The starting design is an 87-residue minibinder that lays its third helix against the mRNA interferase MazF from Actinomycetes. Every structure and binding verdict here comes from computation, and none from experiment.

Starting design: SLSKAEIKKGMRETARQIKKLLADPNAKFSAKNKRAAYQLLEAAAREGYSGDDVPDEDDGGGDLAPDIRLESLIMNYLTYKAYLKKS

Target: MRGDVYRLRAPRDAVGHERKGARYAVVVQSDDLNLSTTIVAPTSTSAHPYVFRPEVTVRGEPTRLMLDQLRAVDVEKAIGERVGRLSPAEMVEVNRLLRAVLDIL

Backbone model:
């Protein structure tokens, strides 16, 4: 669901080895677009504090949502456990920043 | 939500940081990002966001390659500017 926080499953290389990546992501795609892929924004506690990386709370800890690193992921392969949901206030700010980053009304 | 005053302050601070980074004699930049940065600074000066009166402060990006840091600062400024237009 849009605004939910999921654990990301580590992608595998050509020989099946796990690769490092973001541990969590927030779904930003419309719930009306329930397809085999979804668009997510990853989180990082070590991300530089640019305006396009708003601070959010995940599992009680502050992190940054990287709206400059949107990506489409395969839901069955990449989306793991739901670990939380952004607050309404956090989603208002995320939506405003997405409109700015993506240049939509 | 950021206020209009906070957004404008962020624009001036980011423009100052871009100028400081471009002035570093040891930093190397791609032609594309350097061109974008100078175009940005020219527009910032015209629009009142030059940052010439902002104190020098570290942006905390010292562990990034200079061209990546420059690109991020350009995006930071332009994101503030877009936010201002929609606020």

Along that helix, binder residues Ser72, Met75, Asn76, Thr79 and Tyr80 meet target loops carrying Tyr50, Val51, Phe52 and Asp68. Farther on, the binder's Ala82, Tyr83 and Lys86 face a helical stretch of the target that includes Glu93, Arg96, Leu97, Arg99 and Ala100. A binder loop holds target His48, and the binder's N-terminus reaches target Arg96. This design is the first running best.

## Leucine at 80

Is predicted binding to the target enhanced by the Tyr80Leu variant? No, it is diminished. Tyr80, on the binder's third helix, rests against target Val51, and with leucine the binder cannot be placed reliably. Leucine is also hydrophobic, so the ring's reach or flat shape may be what matters. Tyr80 stays.

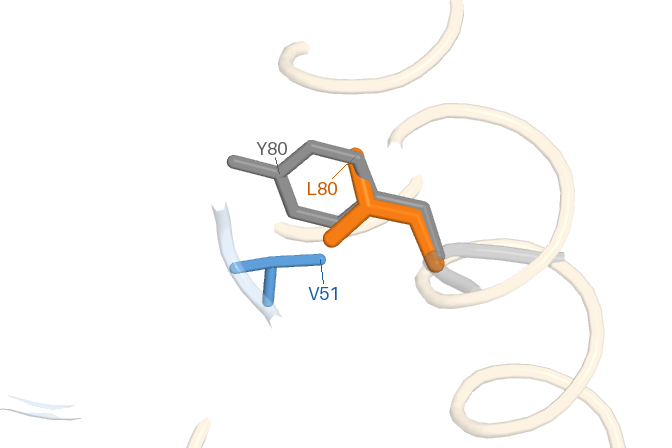
Tyr80Leu is laid onto the earlier design's pose near target Val51, with the old side chain gray, the new one orange and the target blue. Throughout, dashed lines are the polar contacts of just the one model drawn; some don't hold up in repeat predictions, and the text doesn't count them.

## Alanine at 64

Is the Leu64Ala variant predicted to bind better than, worse than or the same as the running best? Worse. Leu64, in a binder loop, leans on target His48. The variant's position is uncertain, but alanine's lone methyl group is probably too short to cover that ring. Leu64 is kept.

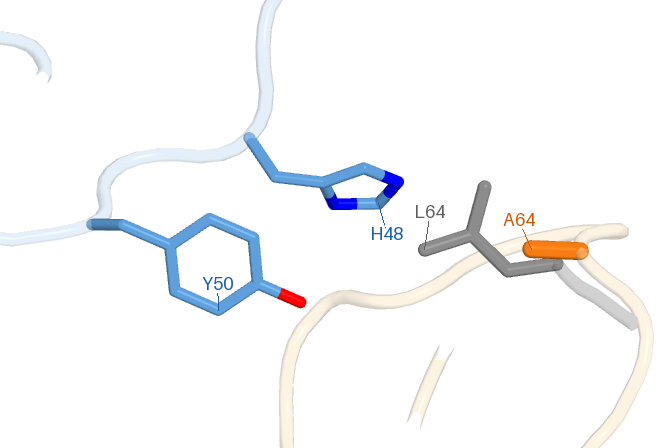
Leu64Ala is overlaid on the earlier pose beside target His48 and Tyr50.

## Glutamate at 72

Does the Ser72Glu variant weaken or strengthen the modelled association with the target? It weakens it. Ser72, on the third helix, touches target Tyr50, while the variant has no dependable binding arrangement. A carboxylate may be poorly suited to this aromatic neighbourhood, where it could lose water without gaining a partner. The substitution is dropped.

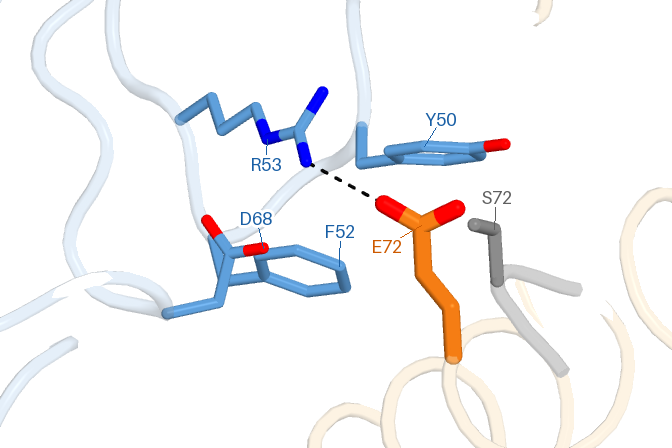
Ser72Glu is shown with target Tyr50, Phe52, Arg53 and Asp68.

## Methionine at 86

Is computed binding worse or better with Lys86Met? Better. Near the end of the third helix, Lys86 lies against target Arg99 and Ala100 and hydrogen-bonds to the backbone of target Ile104. Methionine gives up that bond, keeps the other contacts and adds target Arg96. Its flexible, uncharged chain plausibly fits along the arginines' hydrocarbon stems without the repulsion a lysine would feel. This variant becomes the running best.

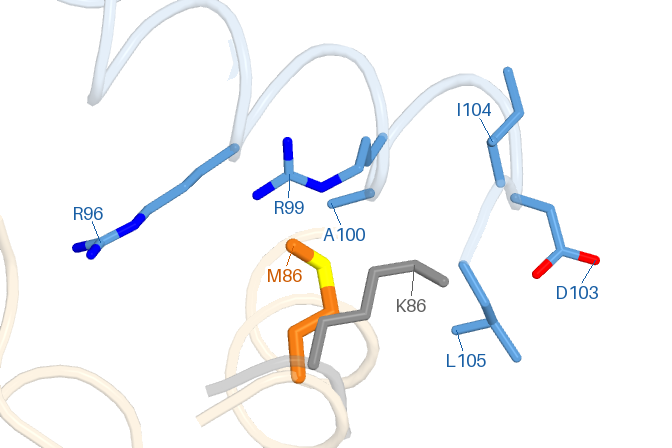
Lys86Met is shown among target residues including Arg96, Arg99, Ala100 and Ile104.

## Leucine at 61

How does Gly61Leu change predicted affinity for the target? It probably lowers it. In the running best, the backbone of binder loop residue Gly61 hydrogen-bonds to target His48. The variant's placement is unresolved. Glycine allows backbone angles that leucine resists, so the loop may need that freedom to fit around the histidine. Gly61 remains.

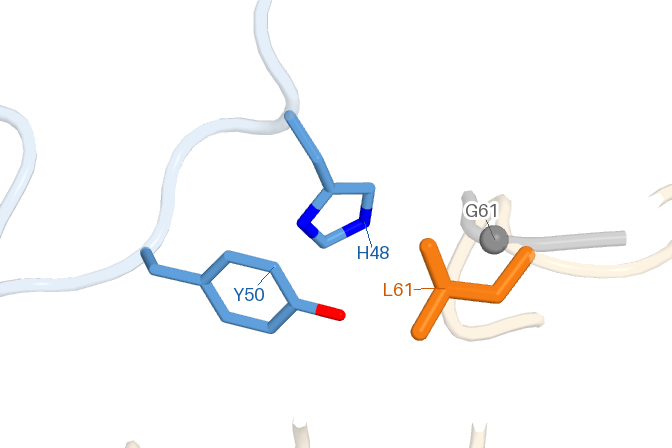
Gly61Leu appears beside target His48 and Tyr50.

## Lysine at 83

Is modelled binding enhanced by the Tyr83Lys variant? No, it is greatly diminished. From the third helix, Tyr83 hydrogen-bonds to target Glu93 and presses against that residue, Arg96 and Leu97. With lysine, no trustworthy complex emerges. A positive charge is likely unwelcome between the target's arginine and its nonpolar leucine, even with a glutamate nearby. The running best is unchanged.

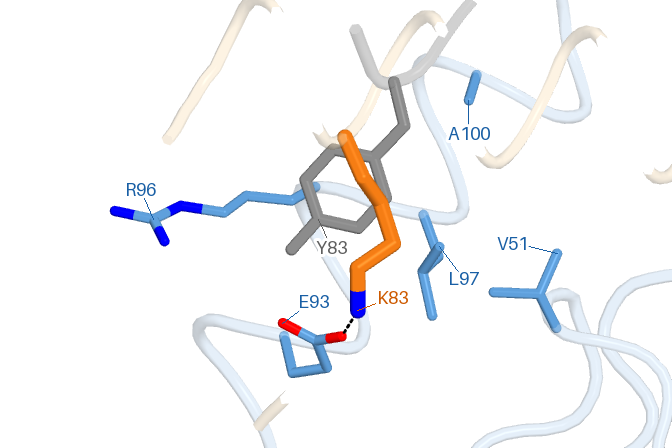
Tyr83Lys is shown with target Val51, Glu93, Arg96, Leu97 and Ala100.

## Valine at 72

Is Ser72Val better, worse or the same as the running best in predicted binding? Worse. Serine contacts target Tyr50, whereas valine leaves the docking in doubt, so its contacts offer no explanation. One possibility is that a side chain branching right next to the backbone sits awkwardly in the helix while adding little reach. Valine is not adopted.

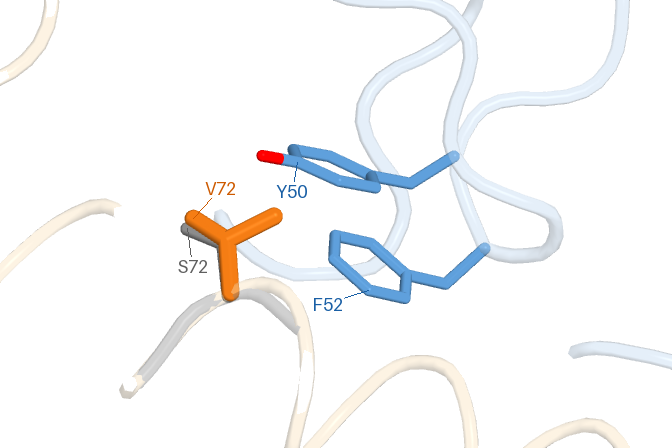
Ser72Val is laid onto the earlier pose next to target Tyr50 and Phe52.

## Isoleucine at 79

Does Thr79Ile weaken or strengthen the computed association? It weakens it. Thr79, on the third helix, nestles against target Val51 and Phe52, and the isoleucine variant finds no well-defined placement. These nonpolar neighbours ought to suit isoleucine chemically, which suggests that its extra bulk may be the problem. Thr79 stays.

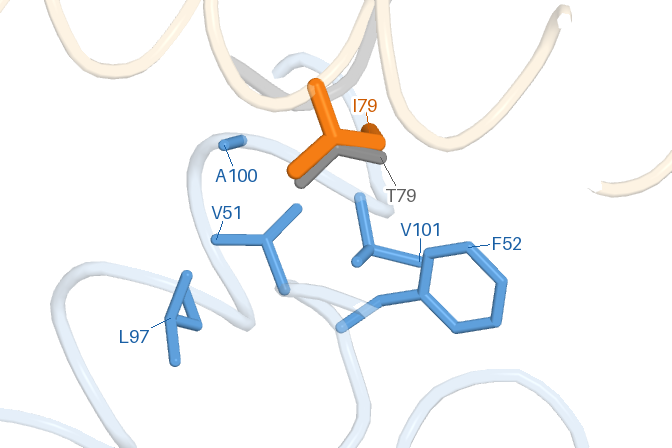
Thr79Ile is shown with target Val51, Phe52, Leu97, Ala100 and Val101.

## Phenylalanine at 76

Is binding expected to be worse or better with Asn76Phe? Far worse. Asn76, on the third helix, lies against target Tyr50 and hydrogen-bonds to the backbone of target Val51. The variant cannot be positioned with any certainty. Phenylalanine's side chain cannot supply that bond, a likely reason for the loss, and its size may add crowding. Asn76 is retained.

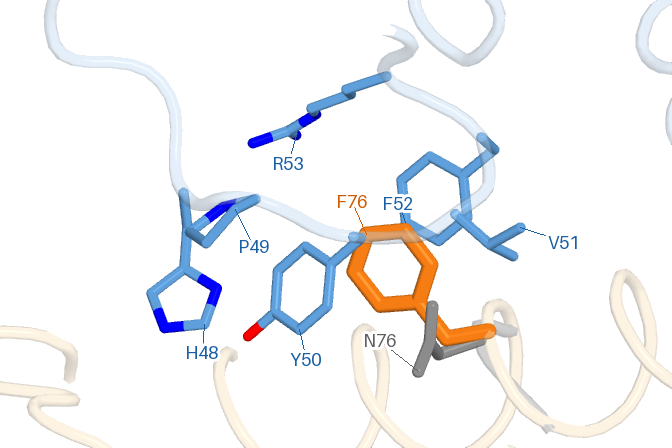
Asn76Phe is overlaid on the earlier pose alongside target residues His48 through Arg53.

## Proline at 59

How does Asp59Pro change predicted affinity? It probably leaves it about unchanged. Asp59, in a binder loop, only grazes target His48 and Tyr50, and proline grazes just His48. The backbone hydrogen bond from binder Gly60 to His48 also disappears, so either that bond contributes little or proline's stiffness offsets its loss. The substitution is not carried forward.

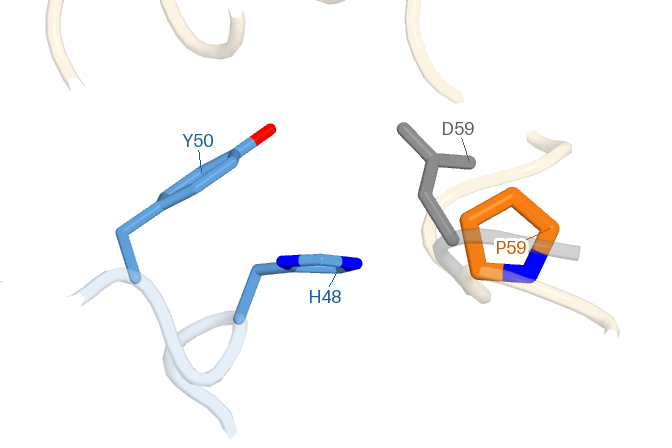
Asp59Pro appears near target His48 and Tyr50.

## Leucine at 83

Is computed binding enhanced by the Tyr83Leu variant? Yes, it is enhanced. Leucine loses tyrosine's hydrogen bond and packing with target Glu93, but keeps target Arg96 and Leu97 and gains Ala100. Together with the lysine result, this suggests that nonpolar fit against the target helix matters more here than a polar link to Glu93. The running best is now Tyr83Leu/Lys86Met.

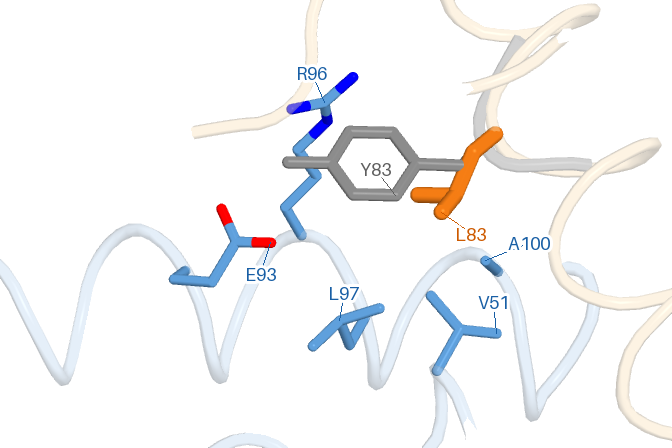
Tyr83Leu is shown with target Val51, Glu93, Arg96, Leu97 and Ala100.

## Valine at 76

Does Asn76Val come out better, worse or the same as the running best in modelled binding? Much worse. Valine still meets target Tyr50 and also touches Phe52, but the hydrogen bond to the target's Val51 backbone is gone. As with phenylalanine, a nonpolar side chain seems unable to make up for leaving that backbone without its partner. Asn76 stays.

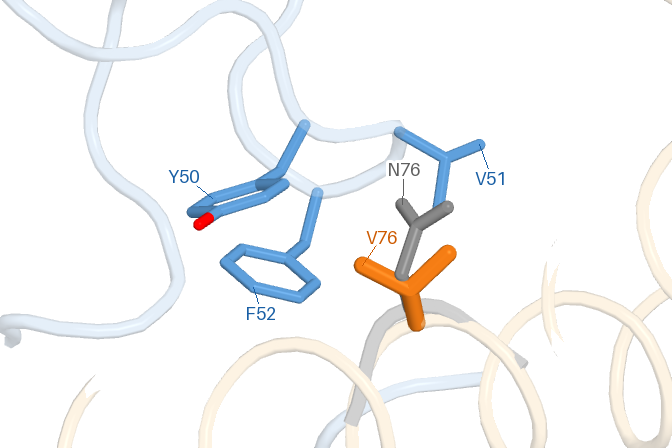
Asn76Val is shown against target Tyr50, Val51 and Phe52.

## Lysine at 2

Does Leu2Lys weaken or strengthen the predicted association? It does neither to any clear degree. Leu2, in the binder's N-terminal loop, merely brushes target Val51 and Arg96. Lysine makes fuller contact with Val51 and no longer touches Arg96. This side chain appears to be peripheral to the interface, and the running best keeps its leucine.

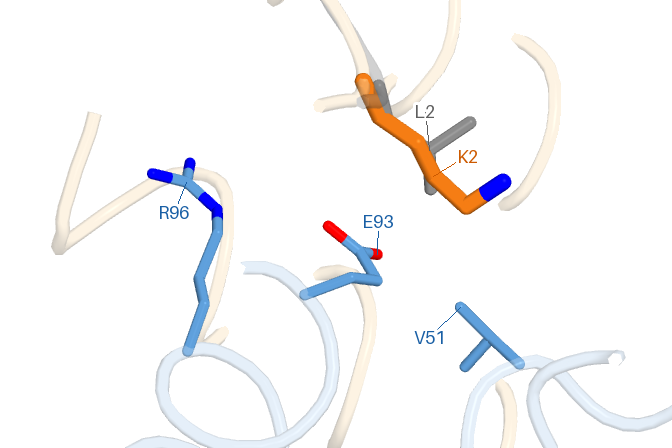
Leu2Lys appears with target Val51, Glu93 and Arg96.

## Tryptophan at 1

Is modelled binding worse or better with Ser1Trp? Worse. At the binder's N-terminus, Ser1 hydrogen-bonds to target Arg96. Tryptophan trades that bond for packing against target Val92 and Arg96. A large ring on a mobile chain end may be held too loosely to repay the lost polar contact. Ser1 is kept.

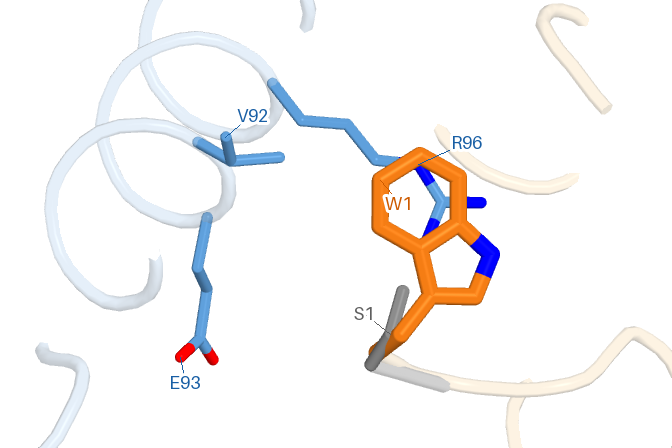
Ser1Trp is shown beside target Val92, Glu93 and Arg96.

## Valine at 75

How does Met75Val change computed affinity? It probably lowers it a great deal. Met75 extends from the third helix to target Phe52 and Asp68, while valine reaches only Phe52. The site appears to need methionine's length, and valine's lower preference for helices may add to the cost. Met75 remains.

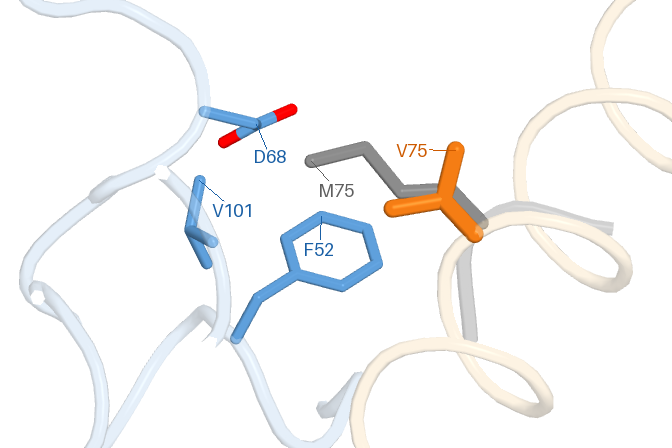
Met75Val is shown with target Phe52, Asp68 and Val101.

## Histidine at 76

Is predicted binding enhanced by the Asn76His variant? No, it is diminished. Histidine preserves both the contact with target Tyr50 and the hydrogen bond to the target's Val51 backbone, and it adds packing against Val51. Keeping the bond may be why it loses less than phenylalanine or valine. The contacts do not explain why it trails asparagine, which stays in place.

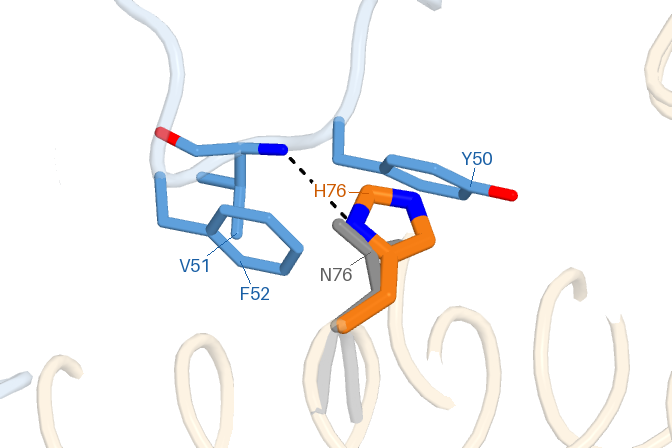
Asn76His appears against target Tyr50, Val51 and Phe52.

## Leucine at 72

Is Ser72Leu expected to bind better than, worse than or the same as the running best? Far better. Serine touches only target Tyr50, whereas leucine spans Tyr50 and Phe52. Elsewhere, binder Asp59 now settles against Tyr50 too. Leucine lacks glutamate's charge and is longer and more comfortable in a helix than valine, which plausibly lets it cover both aromatic rings. The substitution joins the running best.

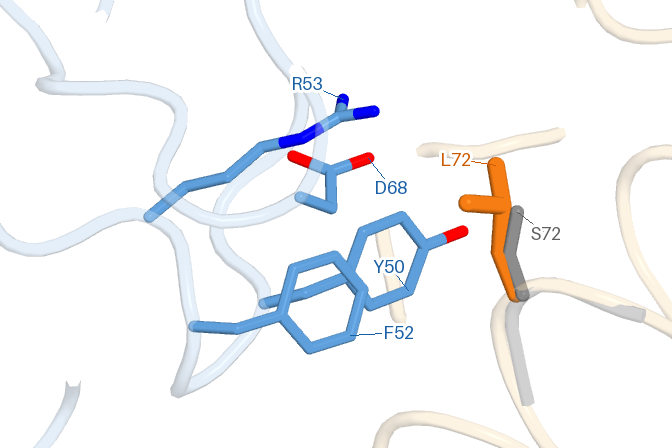
Ser72Leu is shown with target Tyr50, Phe52, Arg53 and Asp68.

## What the predictions favor

The best design overall is Ser72Leu/Tyr83Leu/Lys86Met. It is predicted to bind far better than the starting design, and its interface is modelled with confidence.

Final design: SLSKAEIKKGMRETARQIKKLLADPNAKFSAKNKRAAYQLLEAAAREGYSGDDVPDEDDGGGDLAPDIRLELLIMNYLTYKALLKMS

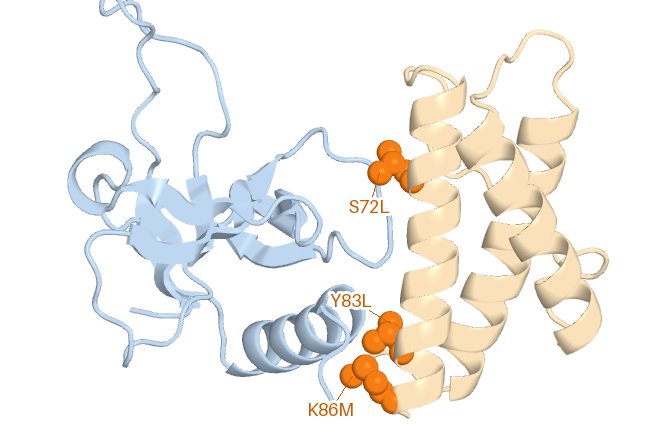
The whole final complex has the target in pale blue and the binder in pale orange, with the Ser72Leu/Tyr83Leu/Lys86Met side chains as orange spheres.

The binder's third helix carries most of the interface. Opposite target Tyr50, Val51 and Phe52, the predictions favor nonpolar side chains with enough reach, namely leucine at binder position 72 and methionine at 75, along with a compact threonine at 79 and tyrosine at 80. Among these, position 76 appears to need a hydrogen bond to the target's Val51 backbone, and asparagine outperforms every alternative tried. Opposite the target's helical stretch from Arg96 to Ala100, they favor uncharged packing from leucine at 83 and methionine at 86.

Outside the helix, they favor keeping binder Gly61 and Leu64 near target His48, and binder Ser1 near target Arg96. Binder positions 2 and 59 each tolerate the one substitution tried. The predictions argue against glutamate at 72, lysine at 83 and nonpolar residues at 76, against short, branched valine at 72 or 75, and against the added bulk of tryptophan at 1, leucine at 61 or isoleucine at 79.